Tuning a minibinder against the UPF0342 protein GM661_14025

We start with a three-helix minibinder of 66 residues, which lays its second and third helices against a largely helical face of the target, the UPF0342 protein GM661_14025 from Halanaerobiaceae. The structures and every effect on binding described here come from computation, not experiment.

Here is the target: MAVYDLSHRLAKMLKKSDEYKAYLEARKQVMTDEKTKEMLLDFKKEQYKLQAKQFSGQEIDEDDKKRLTNLQEIVNLNNVIKKYMEAEYRVTILLNDVQEILFGDLEIGLPQDEEKHPTD

And here is the starting design: MLRRLLHIFRELRRRKGASRRYWRQYKMLQWEVIFFGADPDDEDERELVEALFEFAEKLMEAVERQ

Backbone model:
């Protein structure tokens, strides 16, 4: 009973947050133009592809560098996309912080032996 | 594709308690899937989600090498 009441209040406060409101407004602006949405998704896709390549130890070739540079220029010159990226980041931080507060210390699921054997 | 997604999420949750720094990083990527994974028929969203999971797999592999 108290958990549900507090959860509903938390949900209400999240909807009122500046982060969530800014995210919704920025998302609305992106969604008003299909070309802008396509550019945003393409930028994010290429960004994550390059990060995966770097993380695996692969070299970024000259075509990769050109694609990234072009996409970054588009984002820097497109205020709608830039505002979306900023708002998305802010709301993601808020959501991650709330998630960590709610669940970070709960012991749910089967334990895994990720630690080295500690000495007594 | 669903099998792959379930496997990745299971592995991310499995690592949560042992690698808090990497767990926060995975959680940020997780929100990207929620933000953009609602329409499976949207080719651009599907391609982005595939890129997100590929990156998450490489990050998990790096964590396991530590």
């Amino acid at each position: 009973m108290a958990v549900y009441d507090l959860s509903h209040r938390l949900a209400k406060m999240l909807k009122k947050s500046d982060e969530y409101k800014a995210y919704l407004e920025a998302r609305k602006q992106v969604m008003t133009d299909e070309k802008t949405k396509e550019m945003l998704l393409d930028f994010k896709k290429e960004q994550y592809k390059l990060q995966a390549k770097q993380f695996s130890g692969q070299e970024i070739d000259e075509d990769d560098k050109k694609r990234l540079t072009n996409l970054q220029e588009i984002v820097n010159l497109n205020n709608v996309i830039k505002k979306y990226m900023e708002a998305e980041y802010r709301v993601t931080i808020l959501l991650n912080d709330v998630q960590e507060i709610l669940f970070g210390d709960l012991e749910i699921g089967l334990p895994q032996d990720e630690e080295k054997h500690p000495t007594d | 594709m669903l099998r792959r997604l379930l496997h990745i999420f299971r592995e991310l949750r499995r690592r949560k308690g042992a690698s808090r720094r990497y767990w926060r990083q995975y959680k940020m990527l997780q929100w990207e899937v929620i933000f953009f994974g609602a329409d499976p028929d949207d080719e651009d969203e599907r391609e982005l989600v595939e890129a997100l999971f590929e990156f998450a797999e490489k990050l998990m592999e790096a964590v396991e090498r530590q």

From binder helix 2, Trp31 lies against target Thr92 and Leu95, Glu32 forms a salt bridge with target Lys44, and Phe35 and Phe36 meet target Tyr23 and Tyr84, respectively. Helix 3 begins with several acidic residues, then brings Leu48, Leu52 and Phe55 onto target Tyr48. Both chains have a Phe55, and the two touch. Each variant is built on, and compared with, the best design so far, which we call the template.

1. The binder with p.Leu29Met, p.Gln30Asn and p.Leu59Ile is predicted to underperform the template. Binder Leu29 normally rests on target Tyr48, and Leu59 on target Phe55, while Gln30 only grazes the target. Reshaping the leucines may spoil their fit against those rings, but the variant cannot be placed reliably enough to tell.

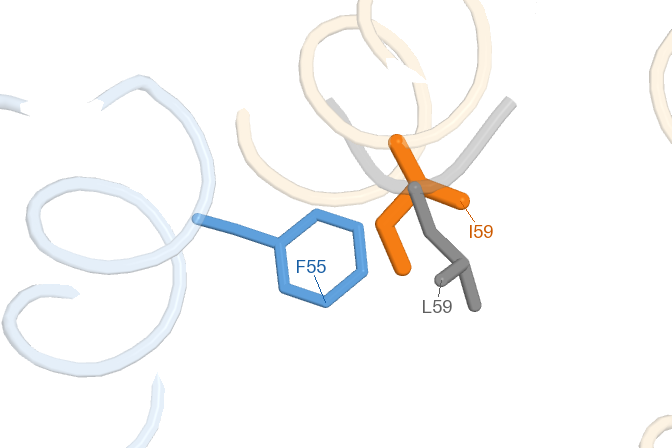
Here p.Leu59Ile is laid onto the earlier pose beside target Phe55, with the old side chain gray, the new one orange and target residues blue. Only one of the repeated predictions is pictured each time, with dashes for its possible hydrogen bonds; some don't hold up in repeat predictions, and the text doesn't count them.

2. Predicted affinity after p.Glu32Leu and p.Phe55Trp stands below that of the template. No dependable pose emerges, so we reason from chemistry. Leucine cannot keep the salt bridge to target Lys44, and tryptophan may fit poorly where phenylalanine sits among target Tyr48, Gln51, Ala52 and Phe55.

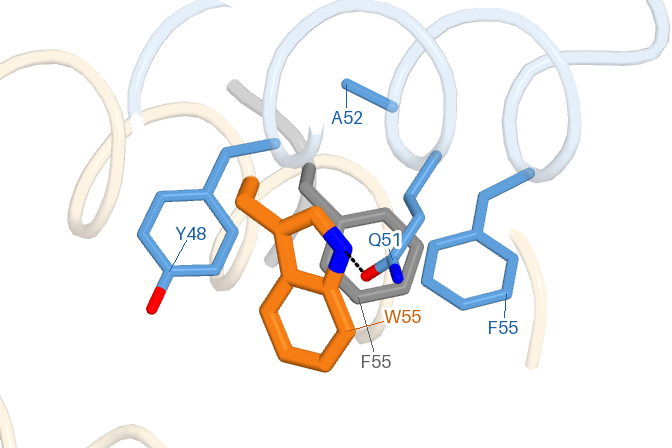
We see p.Phe55Trp with target Tyr48, Gln51, Ala52 and Phe55.

3. For the variant with p.Phe35Ser, p.Leu52Gln and p.Arg65Pro, modelled binding deteriorates, and the pose is again uncertain. Polar side chains replace hydrophobic ones that cover target Tyr23 and Tyr48, and proline could fray the end of binder helix 3. Any of these might be responsible.

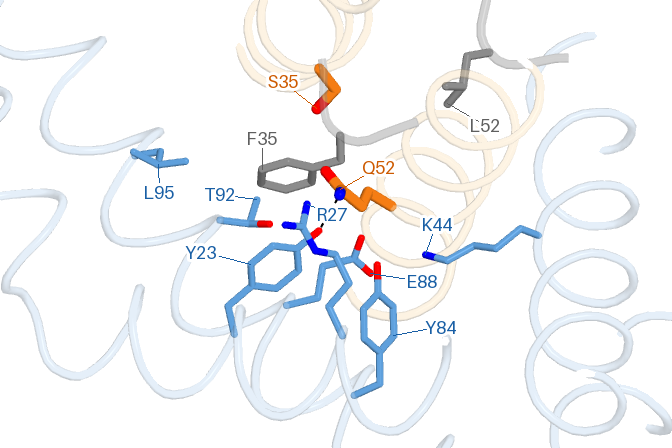
Binder p.Phe35Ser and p.Leu52Gln appear with target residues including Tyr23, Lys44 and Glu88.

4. With p.Glu32Lys and p.Phe55Arg, the design is expected to rank below the template as a binder. We have no trustworthy pose, but in the old arrangement binder Lys32 would face the like charge of target Lys44, and Arg55 would bring a charge into an aromatic contact.

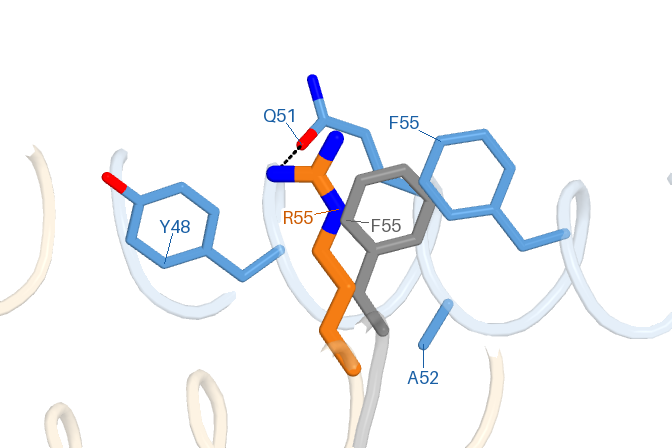
This is p.Phe55Arg among target Tyr48, Gln51, Ala52 and Phe55.

5. After p.Lys16Arg, p.Lys27Gln and p.Leu52Met, the binder is predicted to bind tighter, and it becomes the template. From the binder's loop, Arg16 forms salt bridges with target Glu100 and Asp105 and a hydrogen bond to the target Gly104 backbone, whereas lysine has no lasting partner. Position 27 trades contact with target Gln99 for packing against target Asn96 and a hydrogen bond to Glu100. Binder Met52 stays on target Tyr48. The added polar contacts plausibly help, though we cannot divide the credit.

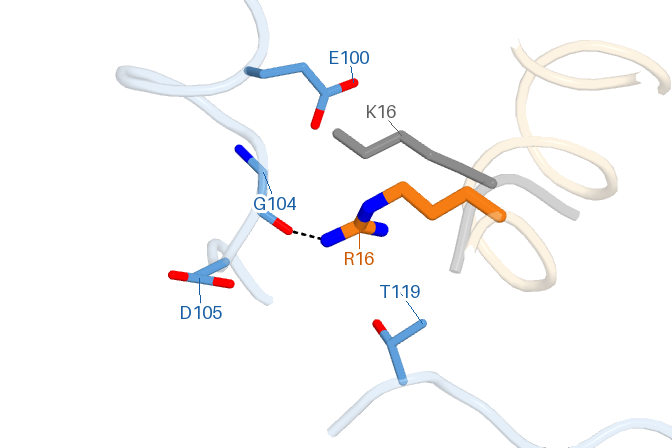
With the old binder laid onto the new pose, p.Lys16Arg appears beside target Glu100, Gly104, Asp105 and Thr119.

6. The binder with p.Asp44Arg is predicted to outbind the template, and we carry it forward. At the start of binder helix 3, the aspartate lies against target Leu41, close to the like charge of Glu38. Arginine keeps the leucine contact and forms salt bridges with target Glu38 and Asp42, apparently turning repulsion into attraction.

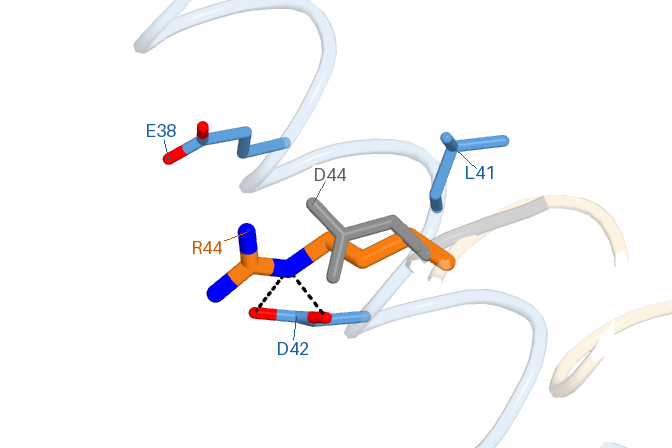
We see p.Asp44Arg with target Glu38, Leu41 and Asp42.

7. Computed affinity after p.Arg13Lys and p.Phe36Ala falls below the template's. Binder Lys13 gains a hydrogen bond to the target Gly104 backbone, but Ala36 gives up the ring's contacts with target Leu40, Leu41, Lys44 and Tyr84. Vacating that largely hydrophobic patch probably outweighs the gain.

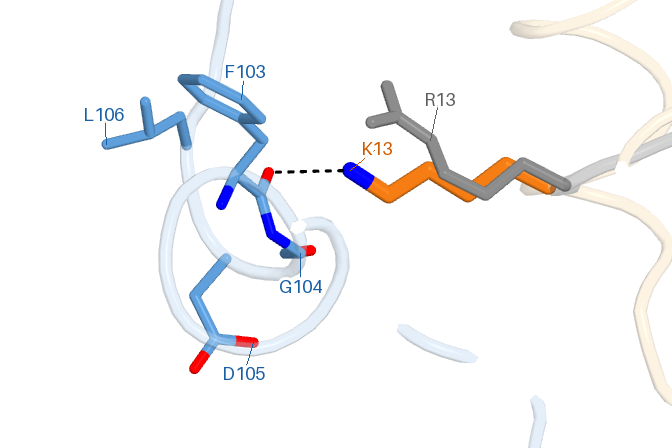
Binder p.Arg13Lys is drawn with target Phe103, Gly104, Asp105 and Leu106.

8. For the variant with p.Glu32Asp, p.Phe35Leu and p.Phe36Met, predicted binding improves, and all three enter the template. Binder Asp32 preserves the salt bridge to target Lys44 and a hydrogen bond to target Tyr48. Binder Leu35 retains target Tyr23 and Glu88, adds Val91 and Thr92, and hydrogen-bonds to Tyr23 through its backbone. Binder Met36 still covers target Leu40, Lys44 and Tyr84. Smaller side chains may seat helix 2 better, although binder Asp42 loses its salt bridge to target Lys37.

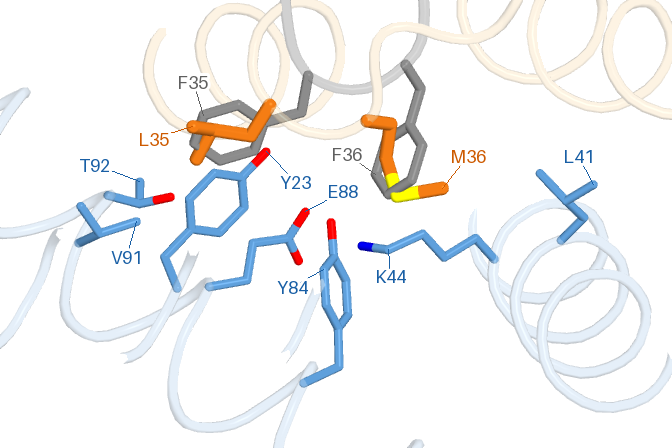
Here are p.Phe35Leu and p.Phe36Met with target residues including Tyr23, Tyr84, Val91 and Thr92.

9. With p.Arg13Gln and p.Gln27Leu, the design ranks below the template in modelled binding. Binder Leu27 still meets target Asn96, but its side chain cannot hydrogen-bond to target Glu100, which may explain the decline. Binder position 13 also loses a faint contact, and Trp31 parts from target Gln99.

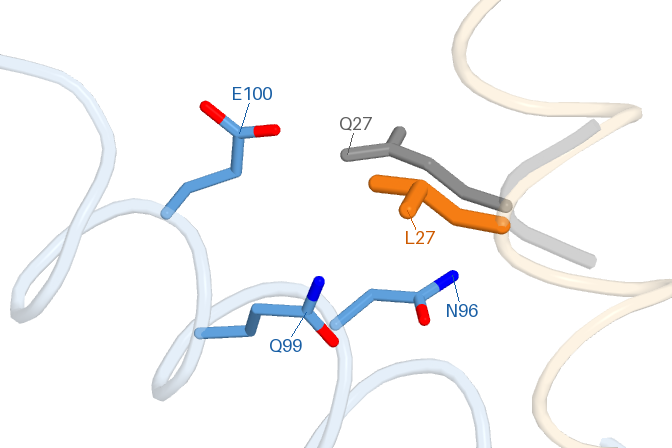
This view shows p.Gln27Leu with target Asn96, Gln99 and Glu100.

10. After p.Arg13Ala, p.Arg16Glu and p.Ala51Val, the binder is expected to bind far more loosely. Neither arginine has a firm partner in the current template, though binder Glu16 could be repelled by nearby target acids. Binder Val51 reaches beyond target Lys45 to Tyr48 and Lys49, perhaps wedging the helices apart, and binder Leu35 loses some packing.

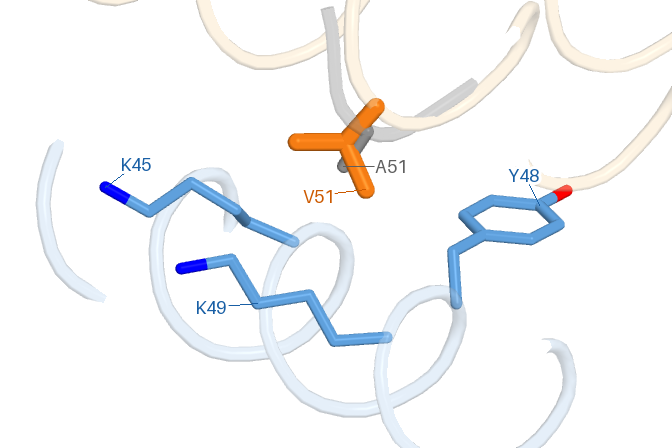
We see p.Ala51Val with target Lys45, Tyr48 and Lys49.

11. The binder with p.Glu45Arg is predicted to underperform the template. Contact with target Leu41 survives, but the salt bridge to target Lys37 becomes a meeting of positive charges, the likely cost. Notice that neighbouring binder positions 44 and 45 seem to prefer opposite charges, because they face different partners.

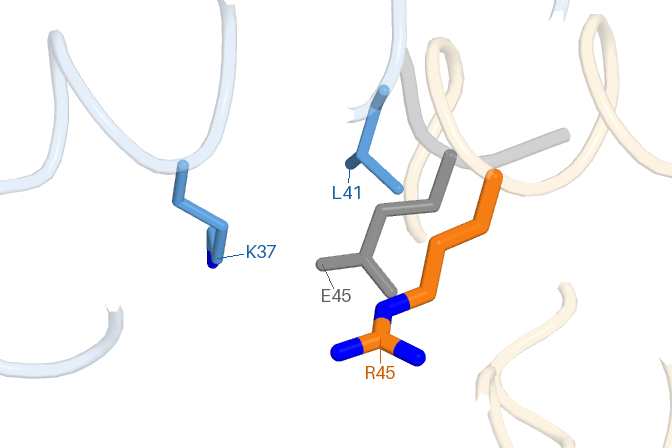
Binder p.Glu45Arg appears beside target Lys37 and Leu41.

12. Modelled affinity after p.Ala51Tyr stands below that of the template. The ring adds target Lys49 to the existing Lys45 contact, while binder Asp32 and Leu35 lose some packing. Taken with the valine variant, this single substitution suggests there is little room here.

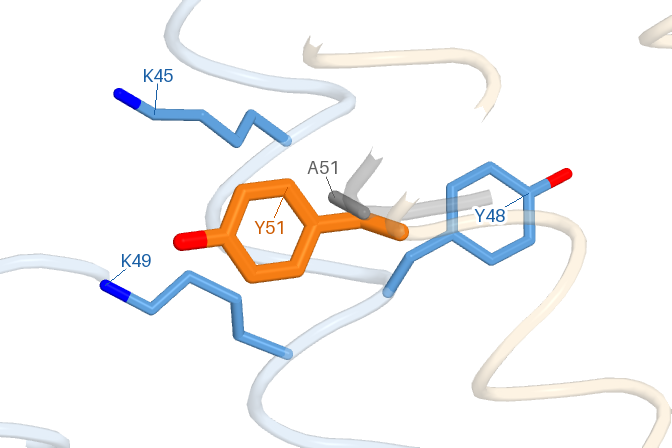
This is p.Ala51Tyr among target Lys45, Tyr48 and Lys49.

13. For the variant with p.Glu47Lys and p.Ala62Thr, predicted binding deteriorates sharply. Binder Thr62 gains a hydrogen bond to the target Phe55 backbone, but Lys47 forfeits the salt bridge to target Lys45. The charge reversal is the likelier cause, though it is not tested alone.

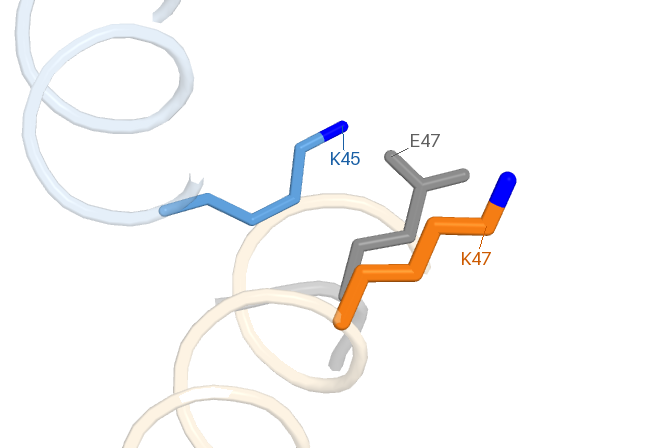
Binder p.Glu47Lys is drawn with target Lys45.

14. With p.Arg14Asp, the design is expected to rank alongside the template as a binder, and the template stays. This helix 1 arginine only brushes target Gln112, and aspartate finds no regular partner, so little seems to be at stake.

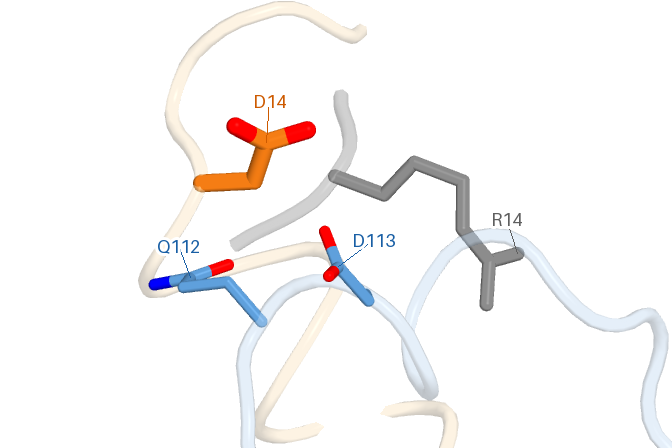
We see p.Arg14Asp with target Gln112 and Asp113.

15. After p.Ala18Ile and p.Gln25Ala, the binder is predicted to bind tighter, and we keep both substitutions. Binder loop position 18 makes no lasting contact either way, and position 25 rests on target Phe55 before and after. The contacts do not explain this gain. Binder Leu35 even loses target Glu88, Val91 and Thr92, which cautions against blaming earlier declines on similar losses.

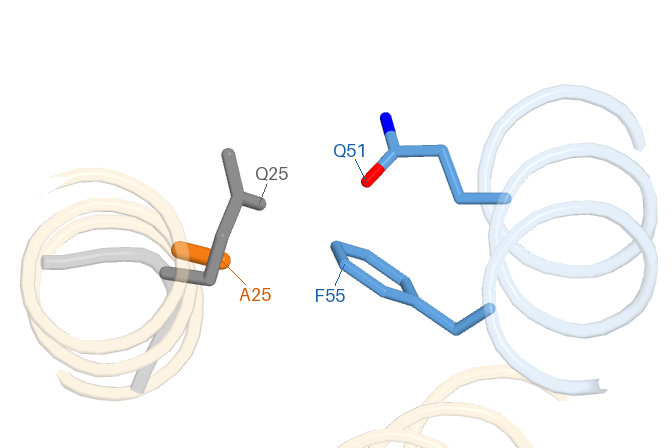
Here p.Gln25Ala appears with target Gln51 and Phe55.

16. The binder with p.Arg14Glu roughly matches the template in predicted binding, and is not kept. Only glancing contacts with target Leu110, Gln112 and Glu115 disappear, again suggesting a tolerant position.

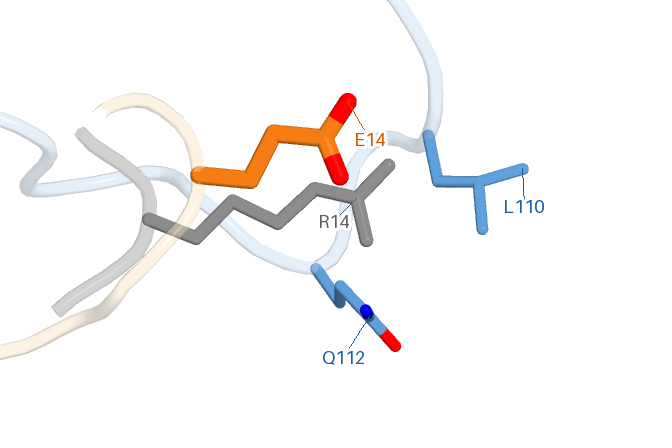
This view shows p.Arg14Glu with target Leu110 and Gln112.

17. Computed affinity after p.Arg14Tyr, p.Trp23Leu and p.Asp32Gln stands far below the template's. Binder Gln32 still hydrogen-bonds to target Tyr48 but loses the salt bridge to target Lys44 and the packing against both. Binder Gln30 and Met36 also shed contacts. The missing acid is our main suspect, since positions 14 and 23 hardly reach the target, although removing tryptophan might disturb the binder's own fold.

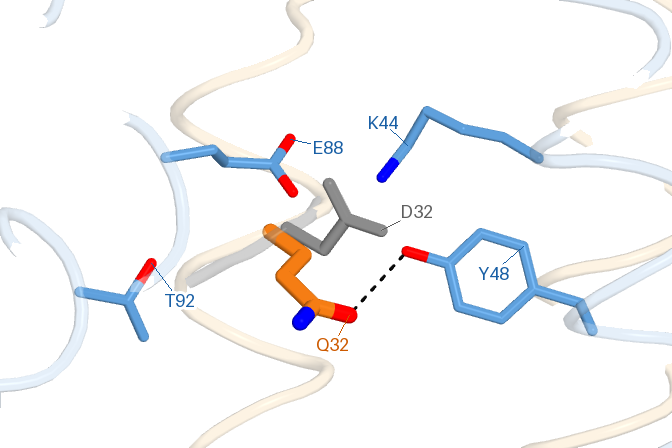
Binder p.Asp32Gln appears among target Lys44, Tyr48, Glu88 and Thr92.

18. For the p.Arg15Glu variant, modelled binding deteriorates. The binder's loop arginine skims target Glu115, and glutamate makes no persistent contact. Repulsion from the target's acidic tail is possible, but so faint a contact is thin evidence.

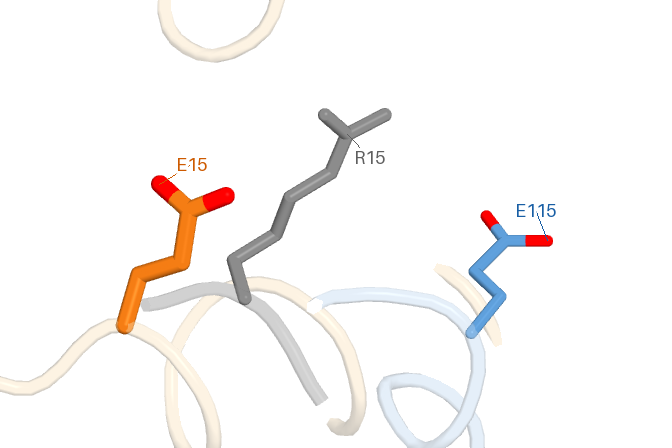
We see p.Arg15Glu with target Glu115.

The best design overall is variant 15, predicted to bind far better than the start, with a confidently modelled interface. It carries p.Lys16Arg, p.Ala18Ile, p.Gln25Ala, p.Lys27Gln, p.Glu32Asp, p.Phe35Leu, p.Phe36Met, p.Asp44Arg and p.Leu52Met.

Here is its sequence: MLRRLLHIFRELRRRRGISRRYWRAYQMLQWDVILMGADPDDERERELVEAMFEFAEKLMEAVERQ

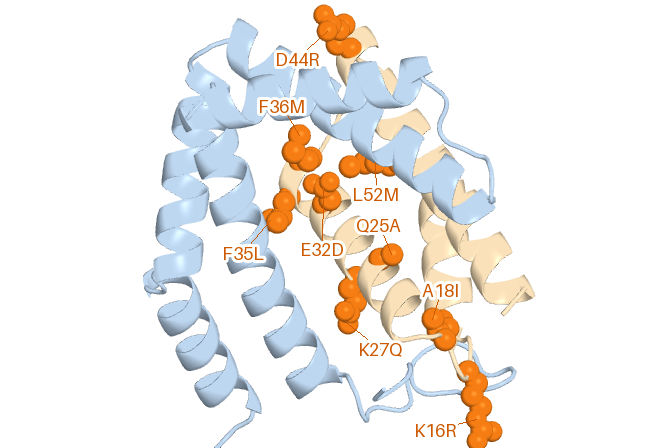
The whole final complex shows the target in pale blue and the binder in pale orange, with side chains that differ from the start as orange spheres.

So what does this target want? The predictions favor a hydrophobic face across binder helices 2 and 3. Binder Leu29, Leu48, Met52 and Phe55 gather around target Tyr48, and Leu59 covers target Phe55. Binder Trp31 lies on target Thr92 and Leu95, Leu35 meets target Tyr23, and Met36 fills the patch by target Leu40 and Tyr84. Alanine suits binder position 51, and hydrogen-bonding glutamine appears preferable to leucine at 27.

Around that face, the predictions favor locally matched charges: an acid at binder 32 for target Lys44, arginine at 44 for target Glu38, and glutamates at 45 and 47 for target Lys37 and Lys45. They also lean toward keeping the binder's loop arginines at 15 and 16, while position 14 tolerates either charge.

They argue against reversing those paired charges, removing the acid at 32, enlarging 51, shrinking 36 to alanine, or putting polar side chains in place of the hydrophobic ones. The evidence is cleanest at binder positions 14, 15, 44, 45 and 51, where substitutions are tested alone; elsewhere we infer it from combined substitutions and modelled contacts.